# Fitting a nanobody to a helix that is both oily and charged

How do you cover a greasy surface when an acid sits in the middle of it? Exposed hydrophobic side chains invite close packing, but taking water away from a charged group is costly. One helix of our target, an HTH gntR-type domain-containing protein from unclassified Queuovirinae, poses this problem.

The target sequence: MFDSAYTQLQENILKLLADKQNAEGLTVRKLCNQLKVATVPVEFALGQLMFEKKVKRSTYGRFVKVDVNA

The starting nanobody: QVQLVESGGGLAQAGGSLRLSCAASGRGVNGYRMAWFRQPPGKEREFVAAGDFSAGKTYYADSVKGRFTISRDNAKNTVYLQMNSLKPEDTAVYYCAAVEYPGGDIDNFYLYWGQGTQVTVSS

This is the structural model for those sequences.
């Protein structure tokens, strides 16, 4: 069983960012609070998702899902 | 600008050991939040280990737990990955990563990647 906990974190971040209520983006602080996960894992997960071009920075401190159909 | 330089990669036999190093340098670098990722041949980059050394917390992928140890040299802004009981499936390019807060704000973090070091484990 490979590292399903880290993969699940990335998927949960994407699900939250895809929610229409979060269209303006979420901060690291809000992601940590909603997912009940520490800051450093969330930051590295966001960094990997940005490298994969699935997430980008929006306004100050907020992150949004990259919309491939927009 | 922050620079991360990995070293210590190479060829190992299954069951052997290697120690990777990642030296962080640059203005505003403290090296308290560092991680190792790896990219096996033909696969996507995957998480290996991370440290939040200001909080004394470490995190490991299940596939390496008990075999790999991440640690930091407090004097040098250098993080290590001690890799024991190596397996052929550990073959990958290993990347160091760092999170820094130039303004002290966790929401406005900067992420840096090294250029990678090859680890090859033969059976």
């Amino acid at each position: 069983m490979f590292d399903s906990a880290y993969t699940q974190l990335q998927e949960n971040i994407l699900k939250l960012l895809a929610d229409k209520q979060n269209a303006e983006g979420l901060t690291v602080r809000k992601l940590c609070n909603q997912l009940k996960v520490a800051t450093v894992p969330v930051e590295f997960a966001l960094g990997q998702l940005m490298f994969e071009k699935k997430v980008k920075r929006s306004t100050y401190g907020r992150f949004v899902k990259v919309d491939v159909n927009a | 600008q922050v620079q991360l330089v990995e070293s210590g990669g190479g060829l190992a036999q299954a069951g052997g050991s290697l120690r990777l190093s990642c030296a962080a340098s640059g203005r505003g670098v403290n090296g308290y939040r560092m991680a190792w990722f790896r990219q096996p041949p033909g696969k996507e980059r995957e998480f290996v280990a991370a440290g939040d050394f200001s909080a004394g917390k470490t995190y490991y992928a299940d596939s390496v737990k008990g075999r790999f140890t991440i640690s930091r040299d407090n004097a040098k802004n250098t993080v290590y990955l001690q890799m024991n009981s190596l397996k052929p499936e550990d073959t990958a390019v290993y990347y160091c990563a760092a999170v820094e807060y130039p303004g002290g704000d966790i929401d406005n973090f900067y992420l840096y990647w090294g250029q990678g070091t090859q680890v090859t484990v033969s059976s």

Every structure and outcome here is a computed prediction, untested by experiment. Numbering runs sequentially along each chain rather than following an antibody scheme, and residues belong to the nanobody unless marked as the target's. Each variant is built on the running best, initially the starting design, and only improvements carry forward.

## CDR3 and the edge of the site

Does predicted binding survive D107→I and N108→D in CDR3 intact? No, it weakens. I107 rests against target G61 but cannot replace the aspartate's salt bridge to target R29. Position 108 and nearby D105 both lose hold of target Y60, so either substitution could be responsible.

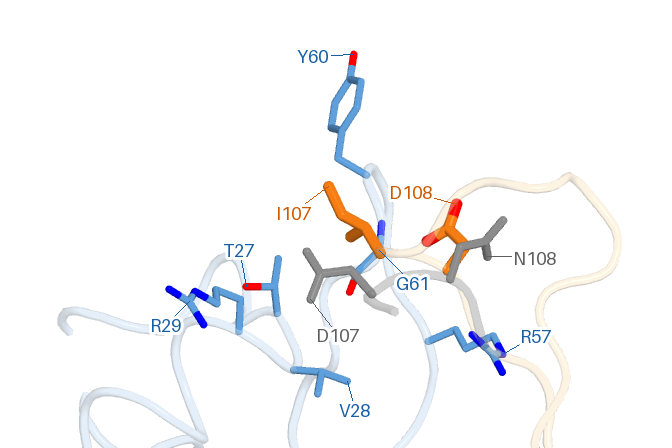
D107→I and N108→D near target R29, Y60 and G61, with old side chains gray, new ones orange and target residues blue. Here and below, any dashes link polar atoms that lie close in one sampled model; the text goes by what most predictions agree on, which may be fewer bonds.

## Along the target helix

Would G51→L in CDR2 with V99→E in CDR3 count as affinity maturation? No, predicted affinity erodes. L51 finds no lasting contact. E99 still lies against target E43 and F44, but now places acid beside acid, a likely source of repulsion.

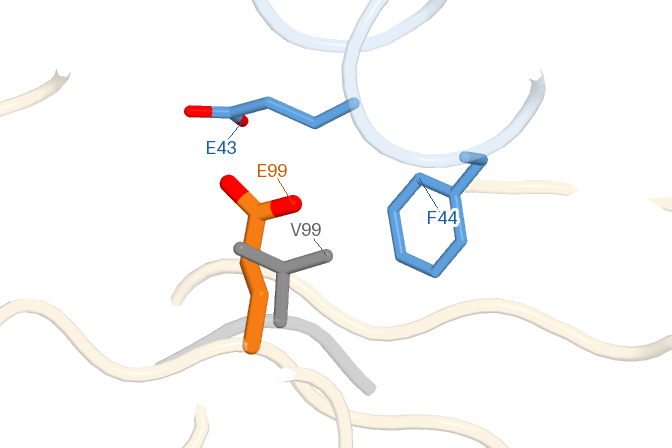
V99→E beside target E43 and F44.

Is the CDR2 variant with D52→F and Y59→I better, worse or tied? Far worse, by prediction. F52 extends its packing from target V40 to P41 and F44, but I59 gives up the tyrosine's contact with target P41. CDR3's bonds to target R29 and Y60 also vanish, suggesting that the disturbance spreads.

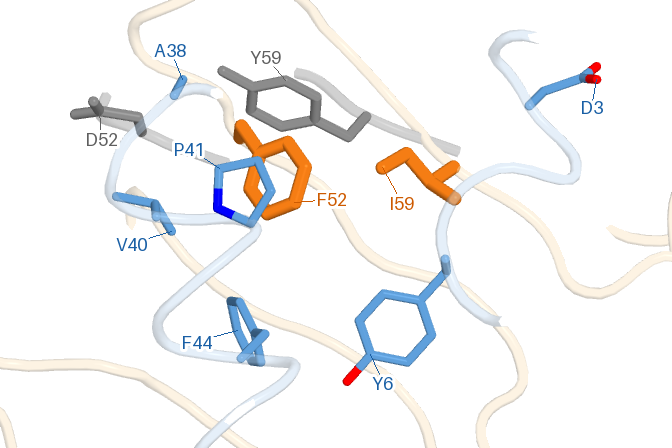
D52→F and Y59→I with target D3, V40, P41 and F44.

Is binding stronger or weaker with Y101→K and I106→L in CDR3? Weaker, in the model. The tyrosine's hydrogen bond and packing with target E43 give way to a glancing lysine contact, and L106 loses the isoleucine's faint contacts. Simply putting a positive charge nearby appears insufficient.

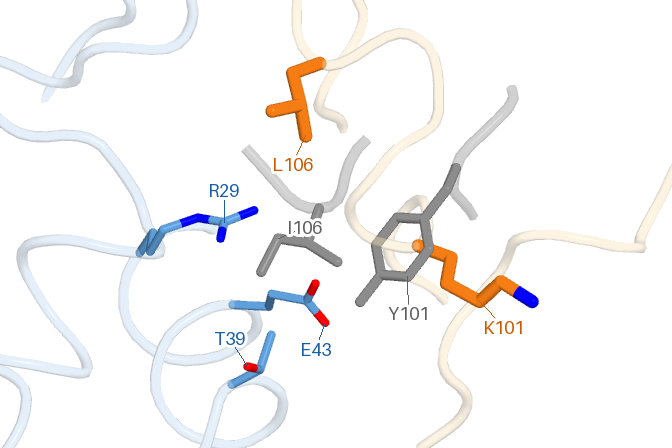
Y101→K and I106→L near target R29, T39 and E43.

## CDR1 and the hydrophobic patch under CDR3

Will the target be held less tightly after R33→P in CDR1 plus I106→L and F109→W in CDR3? Yes, the predicted grip loosens. Tryptophan keeps phenylalanine's contacts, including the hydrophobic patch of target V28, L46, M50 and F63. P33 adds target F44, while L106 stays marginal. The cost may lie elsewhere, as D105 and N108 let go of target Y60.

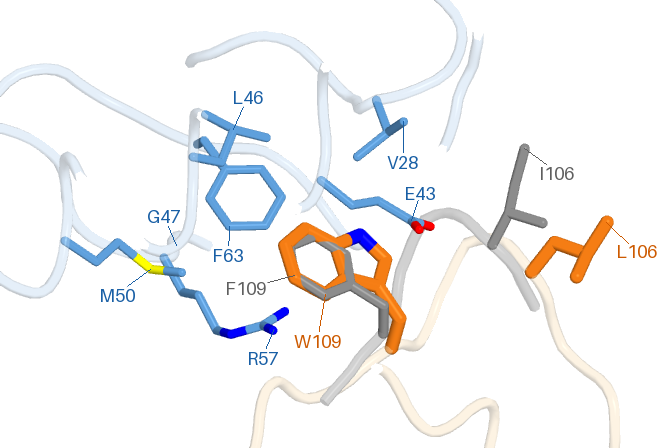
F109→W and I106→L among target V28, E43, L46, M50 and F63.

Is the CDR3 variant with V99→Y and F109→L going to bind worse? Yes, that is the prediction. Y99 gains target G47, but the smaller L109 no longer reaches target L46 or M50, and framework F37 loses target Y6 and F44. The lost packing plausibly outweighs the gains.

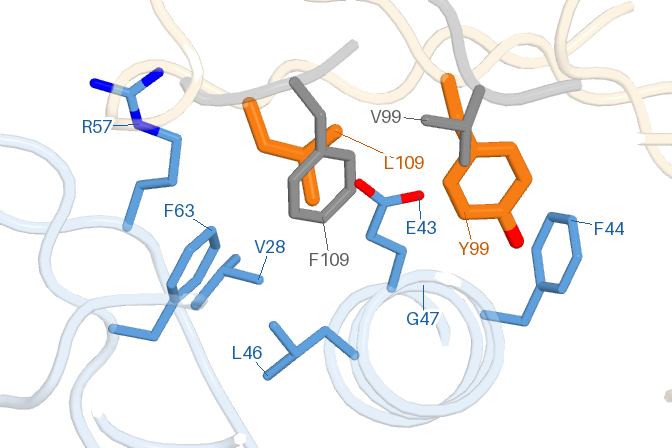
V99→Y and F109→L with target F44, L46, G47 and F63.

Does binding come through R33→I and I106→E unharmed? No, it is expected to weaken. I33 keeps target V40 and adds target F44, while E106 has no steady partner. CDR3 loses its links to target R29 and Y60, perhaps because another acid between D105 and D107 unsettles the loop.

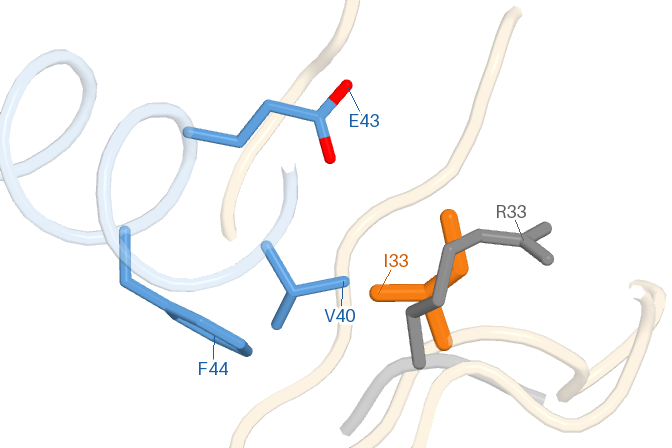
R33→I beside target V40, E43 and F44.

## CDR2 and CDR3 across the site

Do Y59→H, N108→Y and F109→Y mature affinity? No, computed affinity drops sharply. The nanobody shifts, with position 59 moving from target P41 to A38 and position 108 from target Y60 to M50. Y109 loses target V28, L46 and M50, along with the backbone hydrogen bond to target R57. Its added hydroxyl may suit this oily patch poorly, though that effect is not isolated.

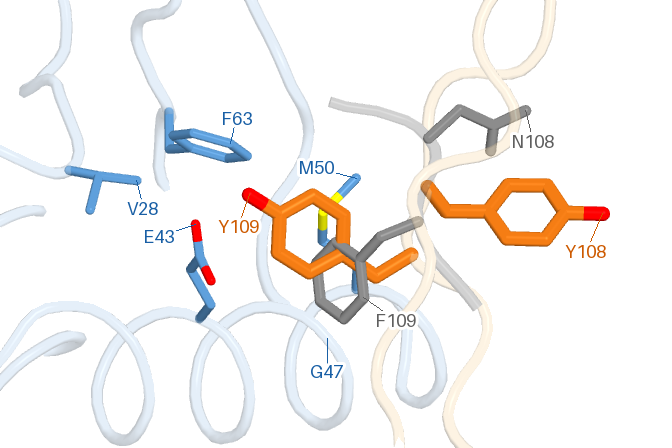
F109→Y and N108→Y near target V28, M50 and F63, with the old binder laid onto the new pose.

Better, worse or a tie for K57→S in CDR2 with Y101→R and L111→V in CDR3? Better, as modelled, and this becomes the running best. R101 replaces the hydrogen bond to target E43 with a salt bridge, which arginine's long reach and broad charged tip may make easier than it is for lysine. V111 keeps target F44 and G47, position 57 remains out of contact, and Y59 gains target Y6 and A38. The bridge is an attractive explanation, but no substitution can take sole credit.

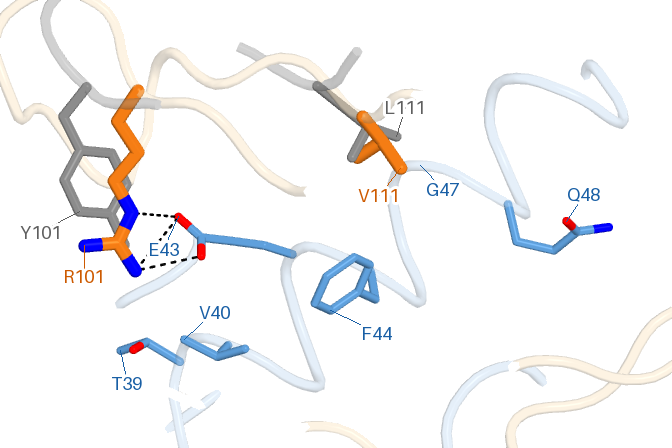
Y101→R and L111→V with target E43, F44 and G47.

Which word fits binding after I106→T and F109→L, stronger or weaker? Much weaker, the prediction says. I106 now packs against target R29, a contact that threonine drops. L109 loses target M50 and the backbone hydrogen bond to target R57, and the nanobody moves. Leucine again seems a poor stand-in for the ring.

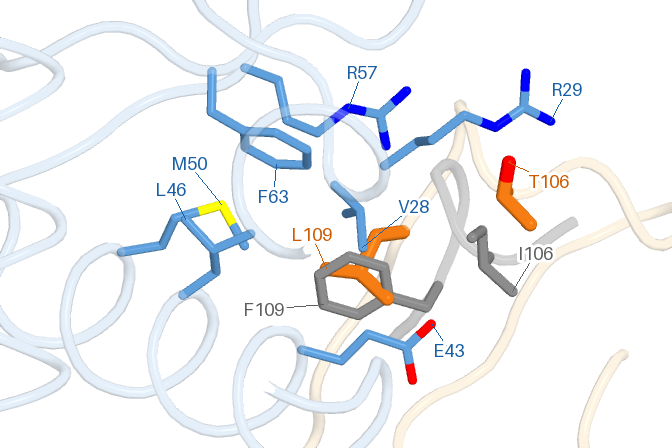
I106→T and F109→L near target R29, M50, R57 and F63.

Will the target be bound less tightly after G51→I in CDR2 and A98→T in CDR3? Yes, far less tightly in the model. I51 makes no stable contact, and T98 only grazes target F44, as alanine does. Y59 loses target Y6 and A38, so the extra bulk may act indirectly by reshaping the nanobody.

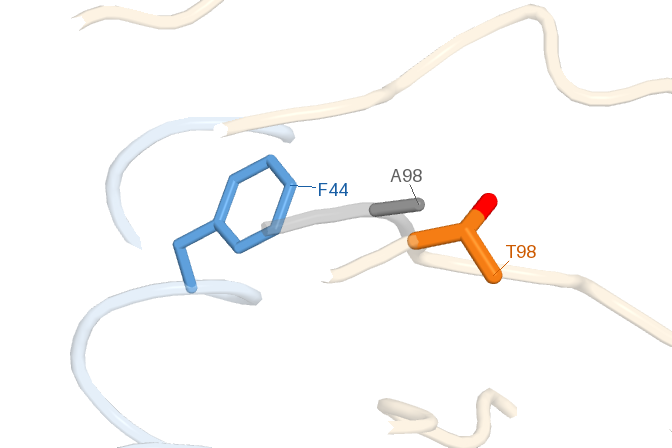
A98→T beside target F44.

## CDR1 and CDR3 together

Is the variant with R33→A and I106→L going to bind worse? Yes, it is predicted to be far worse. A33 still meets target V40, but L106 trades packing on target R29 for light brushes elsewhere, while Y59 and framework D62 lose contacts. Leucine matches isoleucine in size but branches differently, which may matter here.

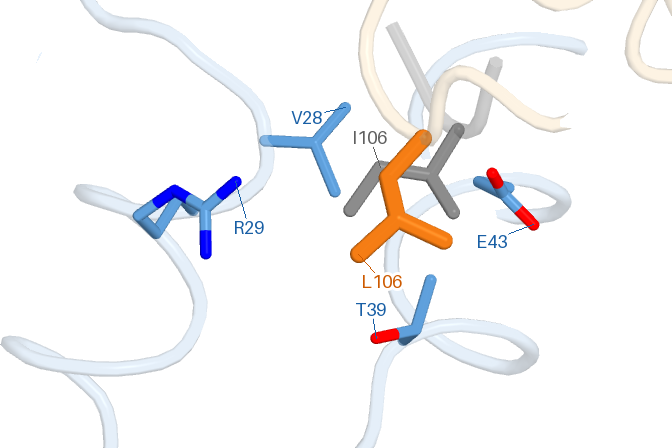
I106→L near target V28, R29, T39 and E43.

Does binding survive N30→S in CDR1 and Y110→I in CDR3? Yes, and it is predicted to improve, so both join the running best. Neither position steadily touches the target before or after, and the contacts do not explain the gain.

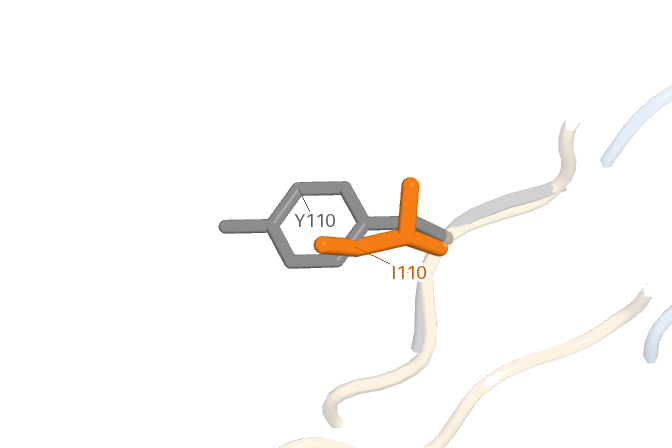
Y110→I, with no target residue close enough to be drawn.

## Around target F44

Would A35→D in CDR1 with G51→R in CDR2 be an affinity-maturing change? No, predicted affinity falls steeply. The nanobody cannot be placed reliably, so its new contacts are unknown. A35 normally sits against target F44, and burying a charge there is probably costly, as may be swapping tiny G51 for arginine.

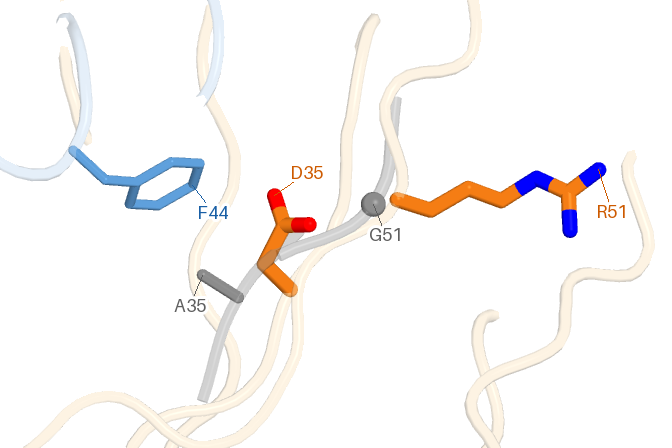
A35→D and G51→R with target F44.

Do the CDR3 substitutions D105→S and V111→I come out better, worse or level? Better, by prediction, and both are kept. By this stage V111 packs only on target G47, whereas the longer isoleucine also reaches target F44. S105 brushes target E43 where the aspartate has no steady contact. Fuller packing, less negative charge or both could help.

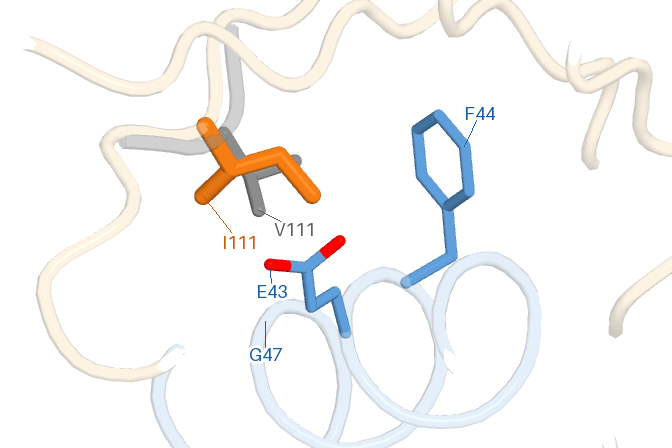
V111→I beside target E43, F44 and G47.

Stronger or weaker with A35→P in CDR1 plus A98→V and V99→A in CDR3? Predicted binding is far weaker, and no trustworthy arrangement of the complex emerges. All three original residues lie against or near target F44. Proline's backbone constraint and the reshuffled bulk could spoil that fit.

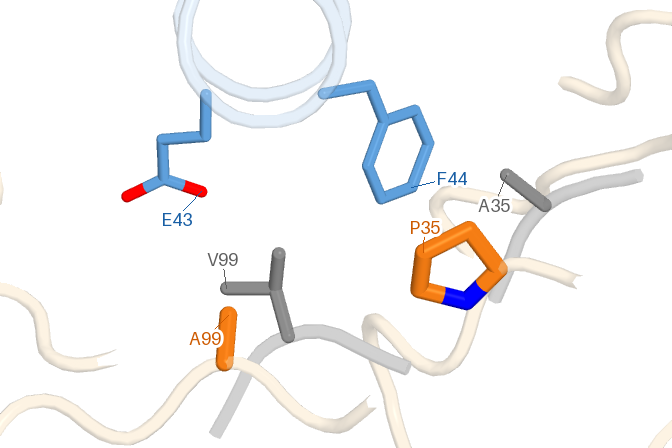
A35→P and V99→A with target E43 and F44.

## What this target wants

The overall best design carries N30→S, K57→S, Y101→R, D105→S, Y110→I and L111→I. It is predicted to bind far better than the start, with a confidently modelled interface.

Its sequence: QVQLVESGGGLAQAGGSLRLSCAASGRGVSGYRMAWFRQPPGKEREFVAAGDFSAGSTYYADSVKGRFTISRDNAKNTVYLQMNSLKPEDTAVYYCAAVERPGGSIDNFIIYWGQGTQVTVSS

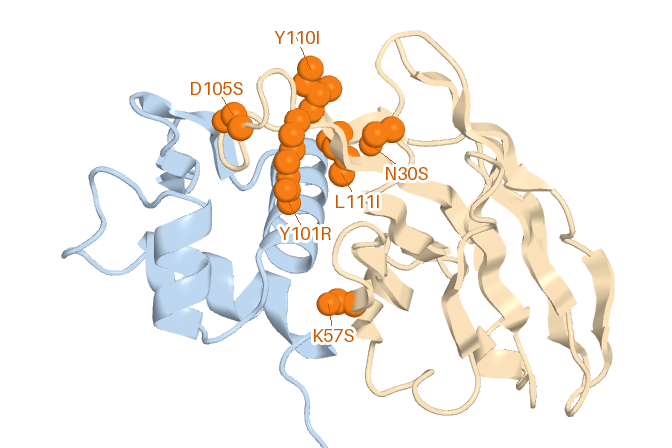
The whole final complex, with the target pale blue, the nanobody pale orange and side chains that differ from the start as orange spheres.

The predictions favor a nonpolar cradle for target F44, built from small A35, A50 and A97, branched V99 and I111, and aromatic F37. Beside it, they favor arginine at 101 to pair with the acid of target E43. Framework R45 adds a hydrogen bond to target Q48, though it is never varied.

Phenylalanine is preferred at 109, where it covers target V28, L46, M50 and F63. The best design also keeps aromatic Y59 against target Y6, A38 and P41, hydrophobic I106 against target V28 and T39, and D107 hydrogen-bonded to the target backbone. Every variant that replaces one of these nanobody residues, or R33, fares worse, although always alongside other substitutions.

The predictions argue against acids at 35 or 99, bulk at 51 or 98, and extra hydrophobic contact that comes at the expense of CDR3's hold on the edge of the site.